# Designing a minibinder against a bacterial cyclic nucleotide-binding domain protein

Target sequence: MITIESILKEHSFFKDLPSKYFDFIIGCASNVVFKKGEVILKEGGPADKFYVIRDGLVAIYIDQRRQSPIQTIREGDILGWSWLVPPYRYRFSAEAVENTRAVVLDGKCLREKCEKNSDLGYELLKRLISVFTQRLEATRLQLLDVYNMNTENK

Starting binder sequence: MSKLEKFIKYLQKEAKEIAKSGDYDKAEKLLKKLKKILKKFPSFSIKAIKIVASILNLLSKFIY

Predicted starting complex, target first:
Amino acid sequence: MITIESILKEHSFFKDLPSKYFDFIIGCASNVVFKKGEVILKEGGPADKFYVIRDGLVAIYIDQRRQSPIQTIREGDILGWSWLVPPYRYRFSAEAVENTRAVVLDGKCLREKCEKNSDLGYELLKRLISVFTQRLEATRLQLLDVYNMNTENK
Amino acid sequence: MSKLEKFIKYLQKEAKEIAKSGDYDKAEKLLKKLKKILKKFPSFSIKAIKIVASILNLLSKFIY
């Protein structure tokens, strides 16, 4: 039987997280499955859930441009970081484009655990900043690609 | 306020300016600085952690 603890410990987001912190995190966690076509995050909705992707494929988009996703993410990635920051609302929508399995972490639960244990909050912040840095780089590369396409067409 | 907290608060001021300008390059450079600071120090005070979260909020418009 595969436990939530084993899933989280093997996920790249939790790489090198000391074992003592998993007891806190597991208390906020459950398994979830999204079928192809299901909406996982709704732009403007309350950011109450944080997802750690086990497998599948998720498209991230702005509702007005659903046909042109900003990015896709899969196993080893996270989704729904907005639980961390006011006003606690998702800035993008996300849809499962394949059957997708994830661990969902309740955002209120996570905030409470971090308030009670600042070392846990520090470890999660460190990992989120790494994800944000990678996503910023990906966005910059996308902007450069659009620029290069425009200059090649001119 | 510790020297570390003062430096992180300075980065918060920088993040406010970056959020206004929409400069992705400066936003990336700021996050890399913050990543190095967090990696260098084994723990932060609750106050410092809240300031870091505020920086992420200010930069949140750049990040899906």

The target site centers on a helix presenting Y122, I129, F132, L136 and R140, with W81, V85, R91 and F92 nearby. The 64-residue binder meets it through helices 2 and 3, the loop between them and its C-terminal tail.

All structures and binding outcomes here come from computational prediction, not measurement. Each round alters the best design so far, called the parent, and changes carry forward only when the variant becomes the new parent.

## The connecting loop and the two ends of the site

Round 1 makes F44Y in the binder's connecting loop, where F44 rests against target Y122. Is this predicted to be a step backward?

Result: No, more like standing still, and the parent stays. Y44 keeps the packing and adds a hydrogen bond to target Y122, while binder F41 loses its backbone hydrogen bond to that residue. The gain and loss may offset each other.

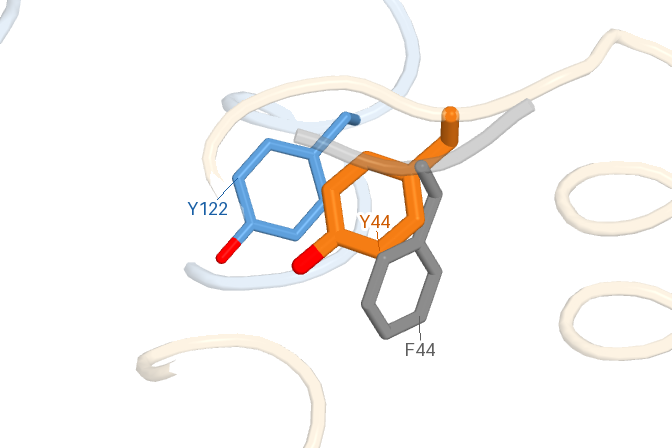
F44Y beside target Y122, with the old side chain gray, the new one orange and target residues blue. In every panel, a dashed line is a polar contact in that particular model; the discussion ignores those that don't recur across predictions.

Round 2 makes E28D+I63P. Binder E28, in helix 2, touches target L136 and E137 and forms a salt bridge with R140. I63, in the tail, contacts target W81, F132, R135 and L136. Is predicted binding better, worse or the same?

Result: Worse. The variant has no reliable binding pose. Aspartate shortens the acid's reach and proline constrains the backbone, so either could be responsible.

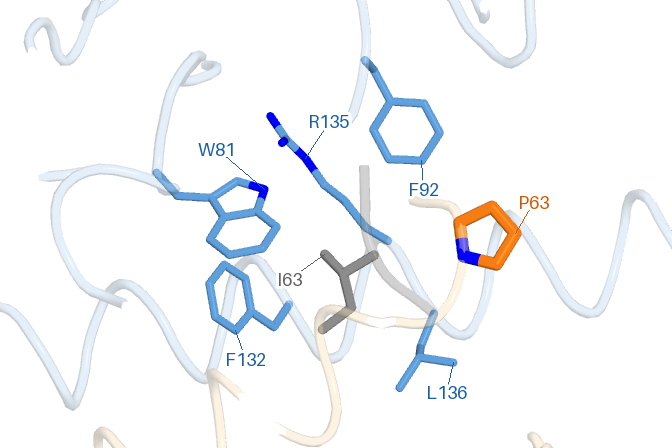
I63P laid onto the parent's pose, with target W81, F92, F132, R135 and L136.

Round 3 makes F41N+S60H. The backbone of binder loop residue F41 hydrogen-bonds to target Y122. S60, in helix 3, touches target W81 and hydrogen-bonds to R91. Would you classify predicted binding as increased, decreased or unchanged?

Result: Increased, and this variant becomes the parent. N41 keeps the backbone bond, which needs no particular side chain. H60 lies against target W81 and R91 without serine's hydrogen bond. Its ring may offer a broader packing surface, but neither change can be credited separately.

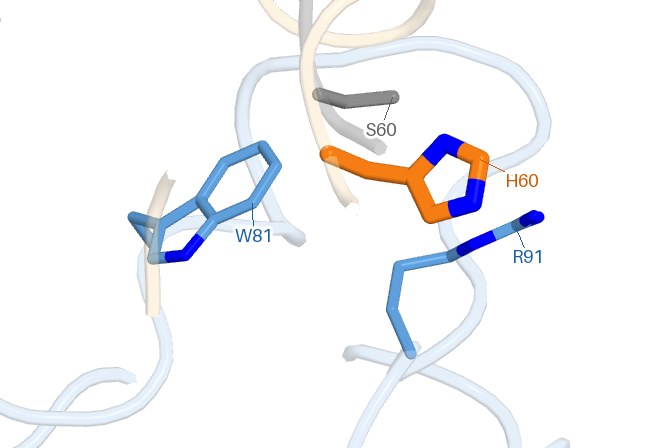
S60H beside target W81 and R91.

Round 4 makes Y24K+H60S. Binder Y24, in helix 2, lies on target L136, T139 and L143, and H60 contacts target W81 and R91. Does the pair bring stronger predicted binding?

Result: No, it weakens greatly. K24 finds no stable contact, while S60 touches target W81 and regains the R91 hydrogen bond. A flexible, charged lysine probably covers the largely nonpolar patch poorly, though both changes may contribute.

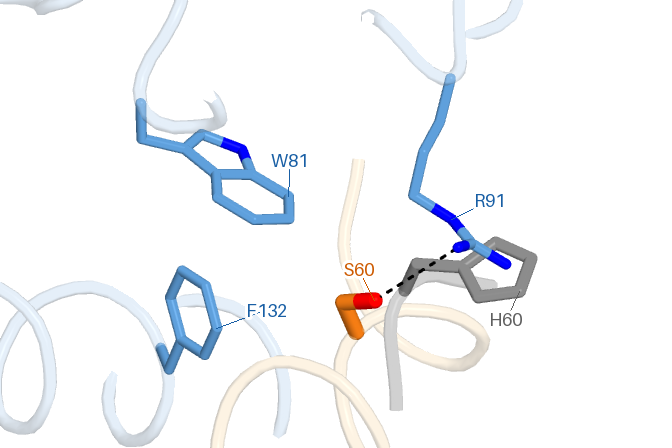
H60S with target W81, R91 and F132.

Round 5 makes S45T+H60S. Binder S45, in the loop, has no lasting target contact, and H60 sits against target W81 and R91. Which way does predicted affinity move?

Result: Downward. T45 also stays off the target, and S60 again touches W81 and hydrogen-bonds to R91. Losing the histidine ring is a plausible cause, although threonine could affect the loop. The milder loss than in round 4 suggests that Y24K did harm of its own.

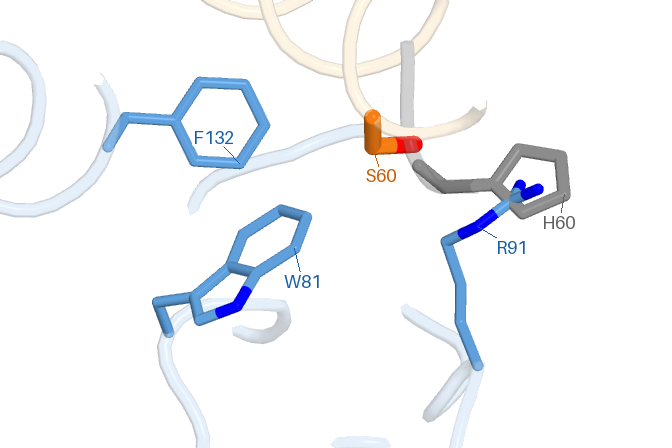
H60S near target W81, R91 and F132.

## Helix 2 and the tail

Round 6 makes L34T in binder helix 2, where L34 presses on target I129. Would predicted binding take a step backward?

Result: Yes, it worsens. T34 still touches target I129, so no lost partner explains the drop. Threonine is smaller, more polar and less suited to a helix, and any of these traits could matter.

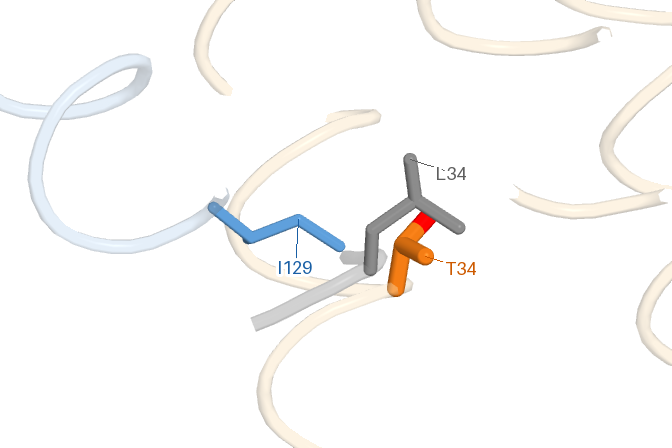
L34T beside target I129.

Round 7 makes E28Q+L34G, both in helix 2. Binder E28 pairs with target R140 and touches L136 and the like-charged E137, while L34 meets target I129. Is predicted binding better, worse or the same?

Result: Far worse, with no dependable pose. Glutamine cannot form the salt bridge, and glycine removes a side chain and tends to destabilize helices. Their shares cannot be separated, but round 6 already suggests that position 34 is sensitive.

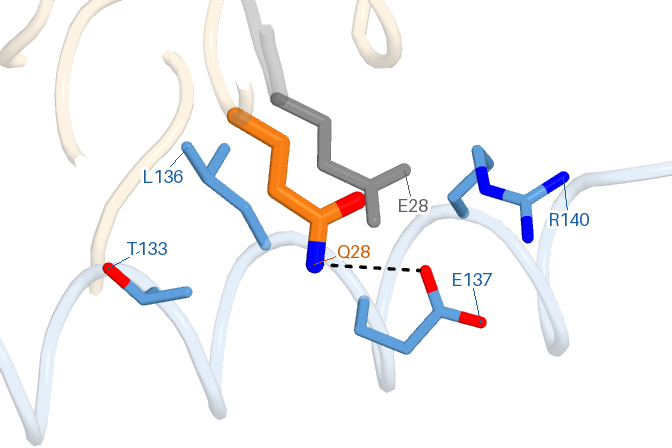
E28Q with target T133, L136, E137 and R140.

Round 8 makes I63V in the binder's tail, where the parent's I63 contacts target W81 and F132. Is predicted binding increased, decreased or unchanged?

Result: Decreased. V63 touches target F132, R135 and L136 but leaves W81. Valine is one carbon smaller and may fill this space less snugly, even though it finds other neighbors.

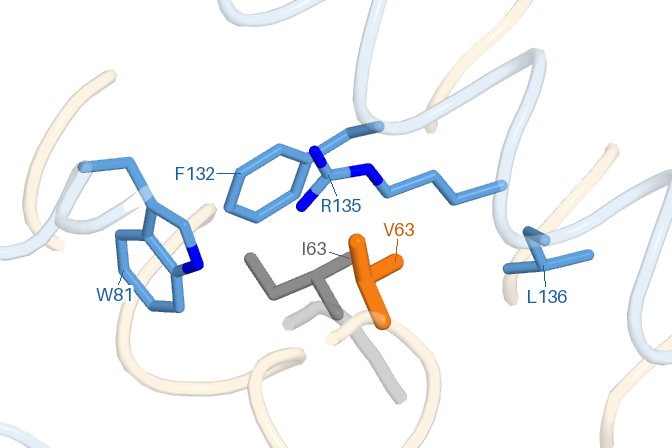
I63V among target W81, F132, R135 and L136.

## Helix 3 and its neighbors

Round 9 makes F44E+L56Y. Binder F44 leans on target Y122 from the loop, and L56, in helix 3, contacts target I129 and F132. Do these changes strengthen predicted binding?

Result: No, it weakens sharply. E44 has no persistent contact, and Y56 lies against target R91 instead of I129 and F132. Helix 2 also loses contacts with target I129, L136 and E137. The binder seems to sit differently, and this pair alone cannot show which change causes that.

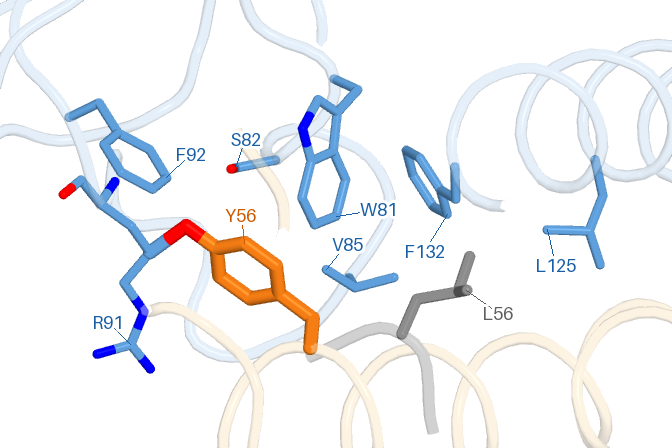
L56Y with target W81, S82, V85, R91, F92, L125 and F132.

Round 10 makes I63V+Y64H in the tail. Binder I63 meets target W81 and F132. Y64 nestles among target I60, I70, Q71, F92 and R135, with backbone hydrogen bonds to W81 and R135. In which direction does predicted affinity move?

Result: Downward. V63 touches target F132 and L136. H64 keeps target I70 and F92 and hydrogen-bonds to T139, but the backbone bonds disappear. The smaller ring may seat the tail less well, although I63V alone already lowers the prediction.

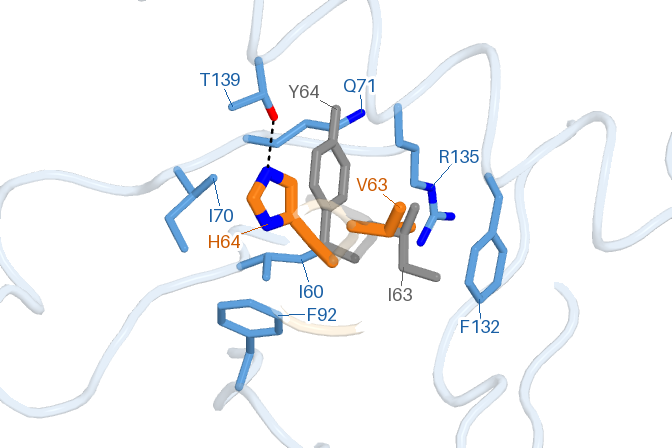
Y64H and I63V with target I60, I70, Q71, F92, F132, R135 and T139.

Round 11 makes N57Y in helix 3, where binder N57 touches target V85. Is this a step backward for predicted binding?

Result: Yes, it worsens. Y57 extends across target V85, P86 and P87. The contacts do not explain the loss, but they show that touching more of the target need not help.

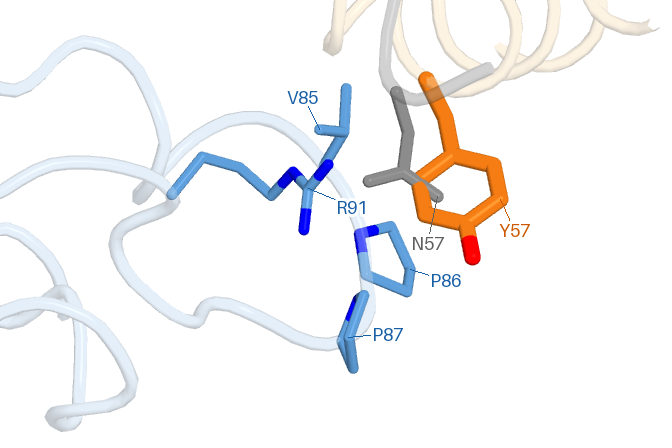
N57Y near target V85, P86, P87 and R91.

Round 12 makes H60S+I63V. Binder H60, in helix 3, contacts target W81 and R91, while I63, in the tail, contacts target W81 and F132. Is predicted binding better, worse or the same?

Result: Worse. S60 touches target W81, R91 and F132 and hydrogen-bonds to R91, while V63 shifts to F132, R135 and L136. The outcome resembles that of I63V alone, so serine offers no rescue, and its own cost is unclear.

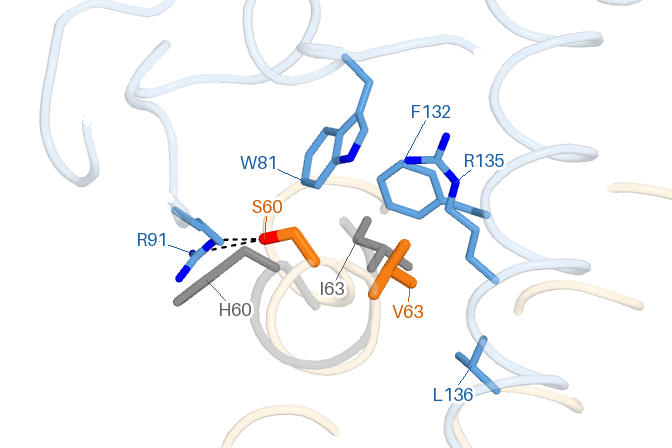
I63V and H60S with target W81, R91, F132, R135 and L136.

## The surface around target I129 and F132

Round 13 makes L31A in helix 2, where binder L31 lies against target F132 and L136. Is predicted binding increased, decreased or unchanged?

Result: Greatly decreased. A31 reaches only target F132, and binder Y64 loses both its packing and its backbone bond with target R135. Trimming leucine to a methyl group probably leaves a hydrophobic gap whose effects spread to the tail.

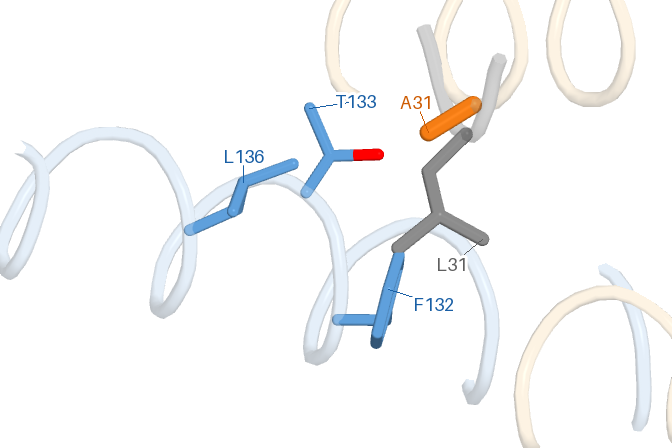
L31A with target F132, T133 and L136.

Round 14 makes L56Y alone in helix 3, where binder L56 meets target I129 and F132. Does it bring stronger predicted binding?

Result: Yes, much stronger, and this variant becomes the parent. Y56 keeps target I129 and F132, adds V85, L125 and L128, and hydrogen-bonds to the L125 backbone. Binder H60 gains a hydrogen bond to target S82, while binder D25 loses its salt bridge with target R140.

The ring appears to fill a hydrophobic pocket, with its hydroxyl securing it. Round 9 differs only by F44E, which implicates that change in the earlier loss, perhaps because the tyrosine seats properly only while the loop holds target Y122.

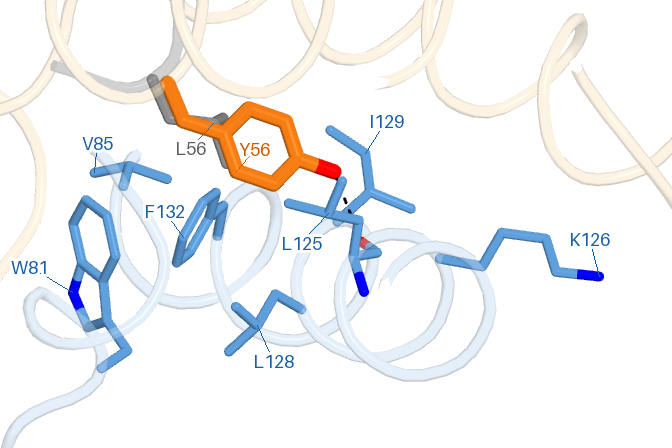
L56Y among target W81, V85, L125, K126, L128, I129 and F132.

Round 15 makes Y56A in helix 3. Binder Y56 contacts target V85, L125, L128, I129 and F132 and bonds to the L125 backbone. Which way does predicted affinity move?

Result: Downward. A56 only grazes target W81, V85 and F132. Alanine presumably leaves the pocket mostly empty, and it has no hydroxyl for the hydrogen bond.

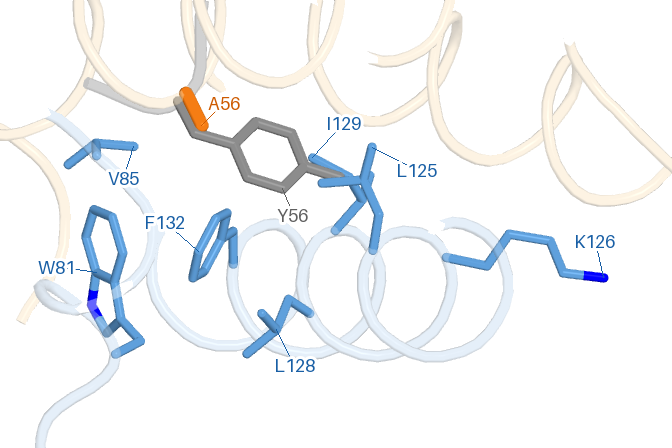
Y56A with target W81, V85, L125, K126, L128, I129 and F132.

Round 16 makes K39D in helix 2, where binder K39 has no sustained target contact. Would reversing this charge set predicted binding back?

Result: No, it stays about level, and the parent is kept. D39 likewise makes no lasting contact, which probably explains why either charge is tolerated.

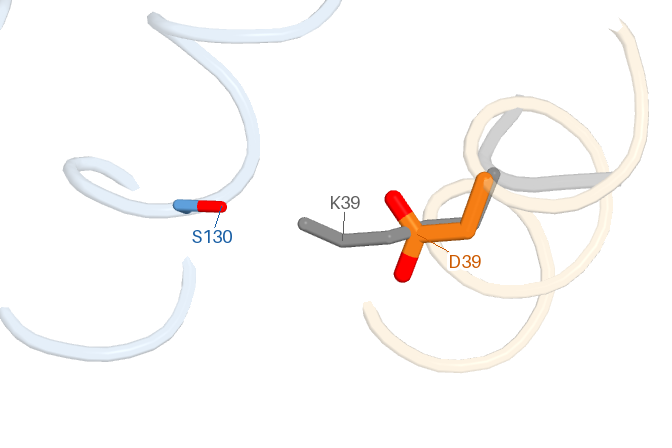
K39D shown with target S130.

Round 17 makes Y56F in helix 3. The ring of binder Y56 sits among target V85, L125, L128, I129 and F132, with its hydroxyl bonded to the L125 backbone. Is predicted binding better, worse or the same?

Result: Worse. F56 touches target L84, L125, I129 and F132 but cannot make the hydrogen bond, and binder H60 loses its hold on target S82. Since only the hydroxyl is removed, it probably helps position the ring as well as adding a polar contact.

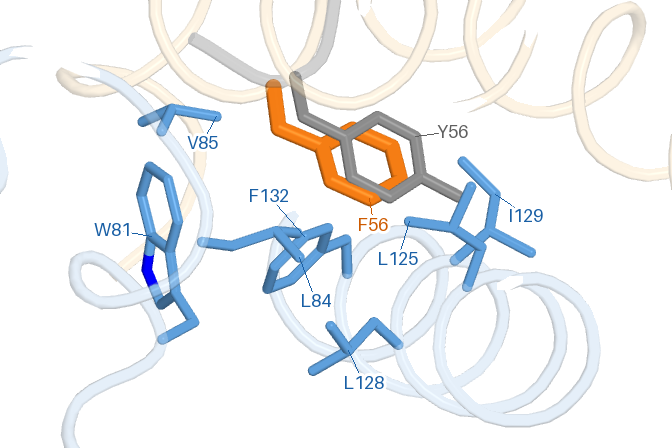
Y56F with target W81, L84, V85, L125, L128, I129 and F132.

Round 18 makes H60S+I63V, now alongside Y56. Binder H60, in helix 3, contacts target W81, S82 and R91 and hydrogen-bonds to S82. I63, in the tail, meets target W81 and F132. Is predicted binding increased, decreased or unchanged?

Result: Decreased. S60 touches target W81 and exchanges the S82 bond for one to R91. V63 contacts target W81, F132 and R135, so losing W81 cannot explain every valine variant. The smaller side chains may simply pack less fully, though their effects are not separated here.

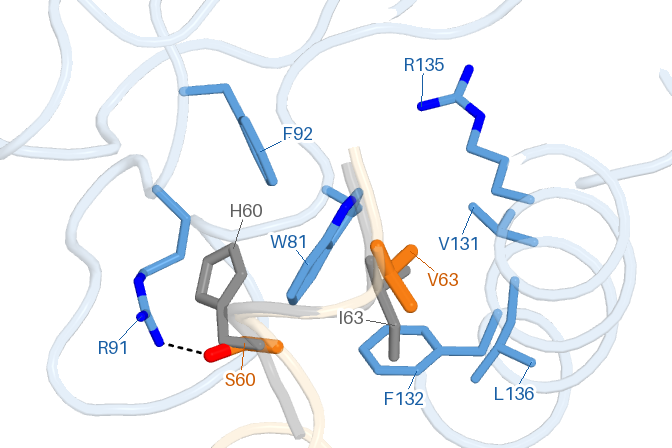
I63V and H60S with target W81, R91, F92, V131, F132, R135 and L136.

## What this target wants from a binder

The best design is the round 14 variant, F41N+S60H+L56Y relative to the start. It is predicted to bind far better than the starting binder, and its interface is modelled with confidence.

Final binder sequence: MSKLEKFIKYLQKEAKEIAKSGDYDKAEKLLKKLKKILKKNPSFSIKAIKIVASIYNLLHKFIY

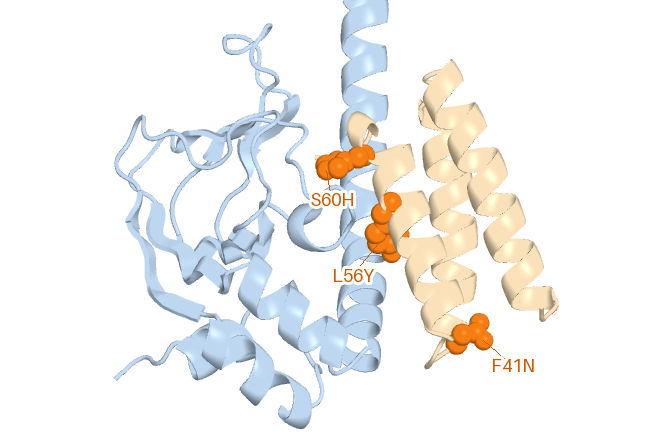
The final complex, with the target pale blue, the binder pale orange and side chains that differ from the start as orange spheres.

The predictions favor substantial hydrophobic side chains along the target helix. Binder position 56 does best with tyrosine, whose ring lies among target V85, L125, L128, I129 and F132 and whose hydroxyl reaches the L125 backbone. Leucines at binder positions 31 and 34, both against target I129 in the final design, and isoleucine at 63, against target W81 and F132, each outperform the smaller replacements tried. Position 44 appears to need an aromatic ring against target Y122, and either phenylalanine or tyrosine serves.

Evidence from paired changes is less certain. It favors keeping binder Y24 over target L136, T139 and L143, binder E28 opposite target R140, and binder H60 beside target W81, S82 and R91. Binder Y64, beside target F92 and R135, also looks worth keeping. Position 41 bonds through its backbone and accepts asparagine, while position 39 accepts either charge.

The predictions argue against shrinking the hydrophobic contacts, replacing the rings at binder positions 24 or 44 with charged side chains, or putting tyrosine at 57. They favor a side chain that fits its pocket over one that merely touches more of the target.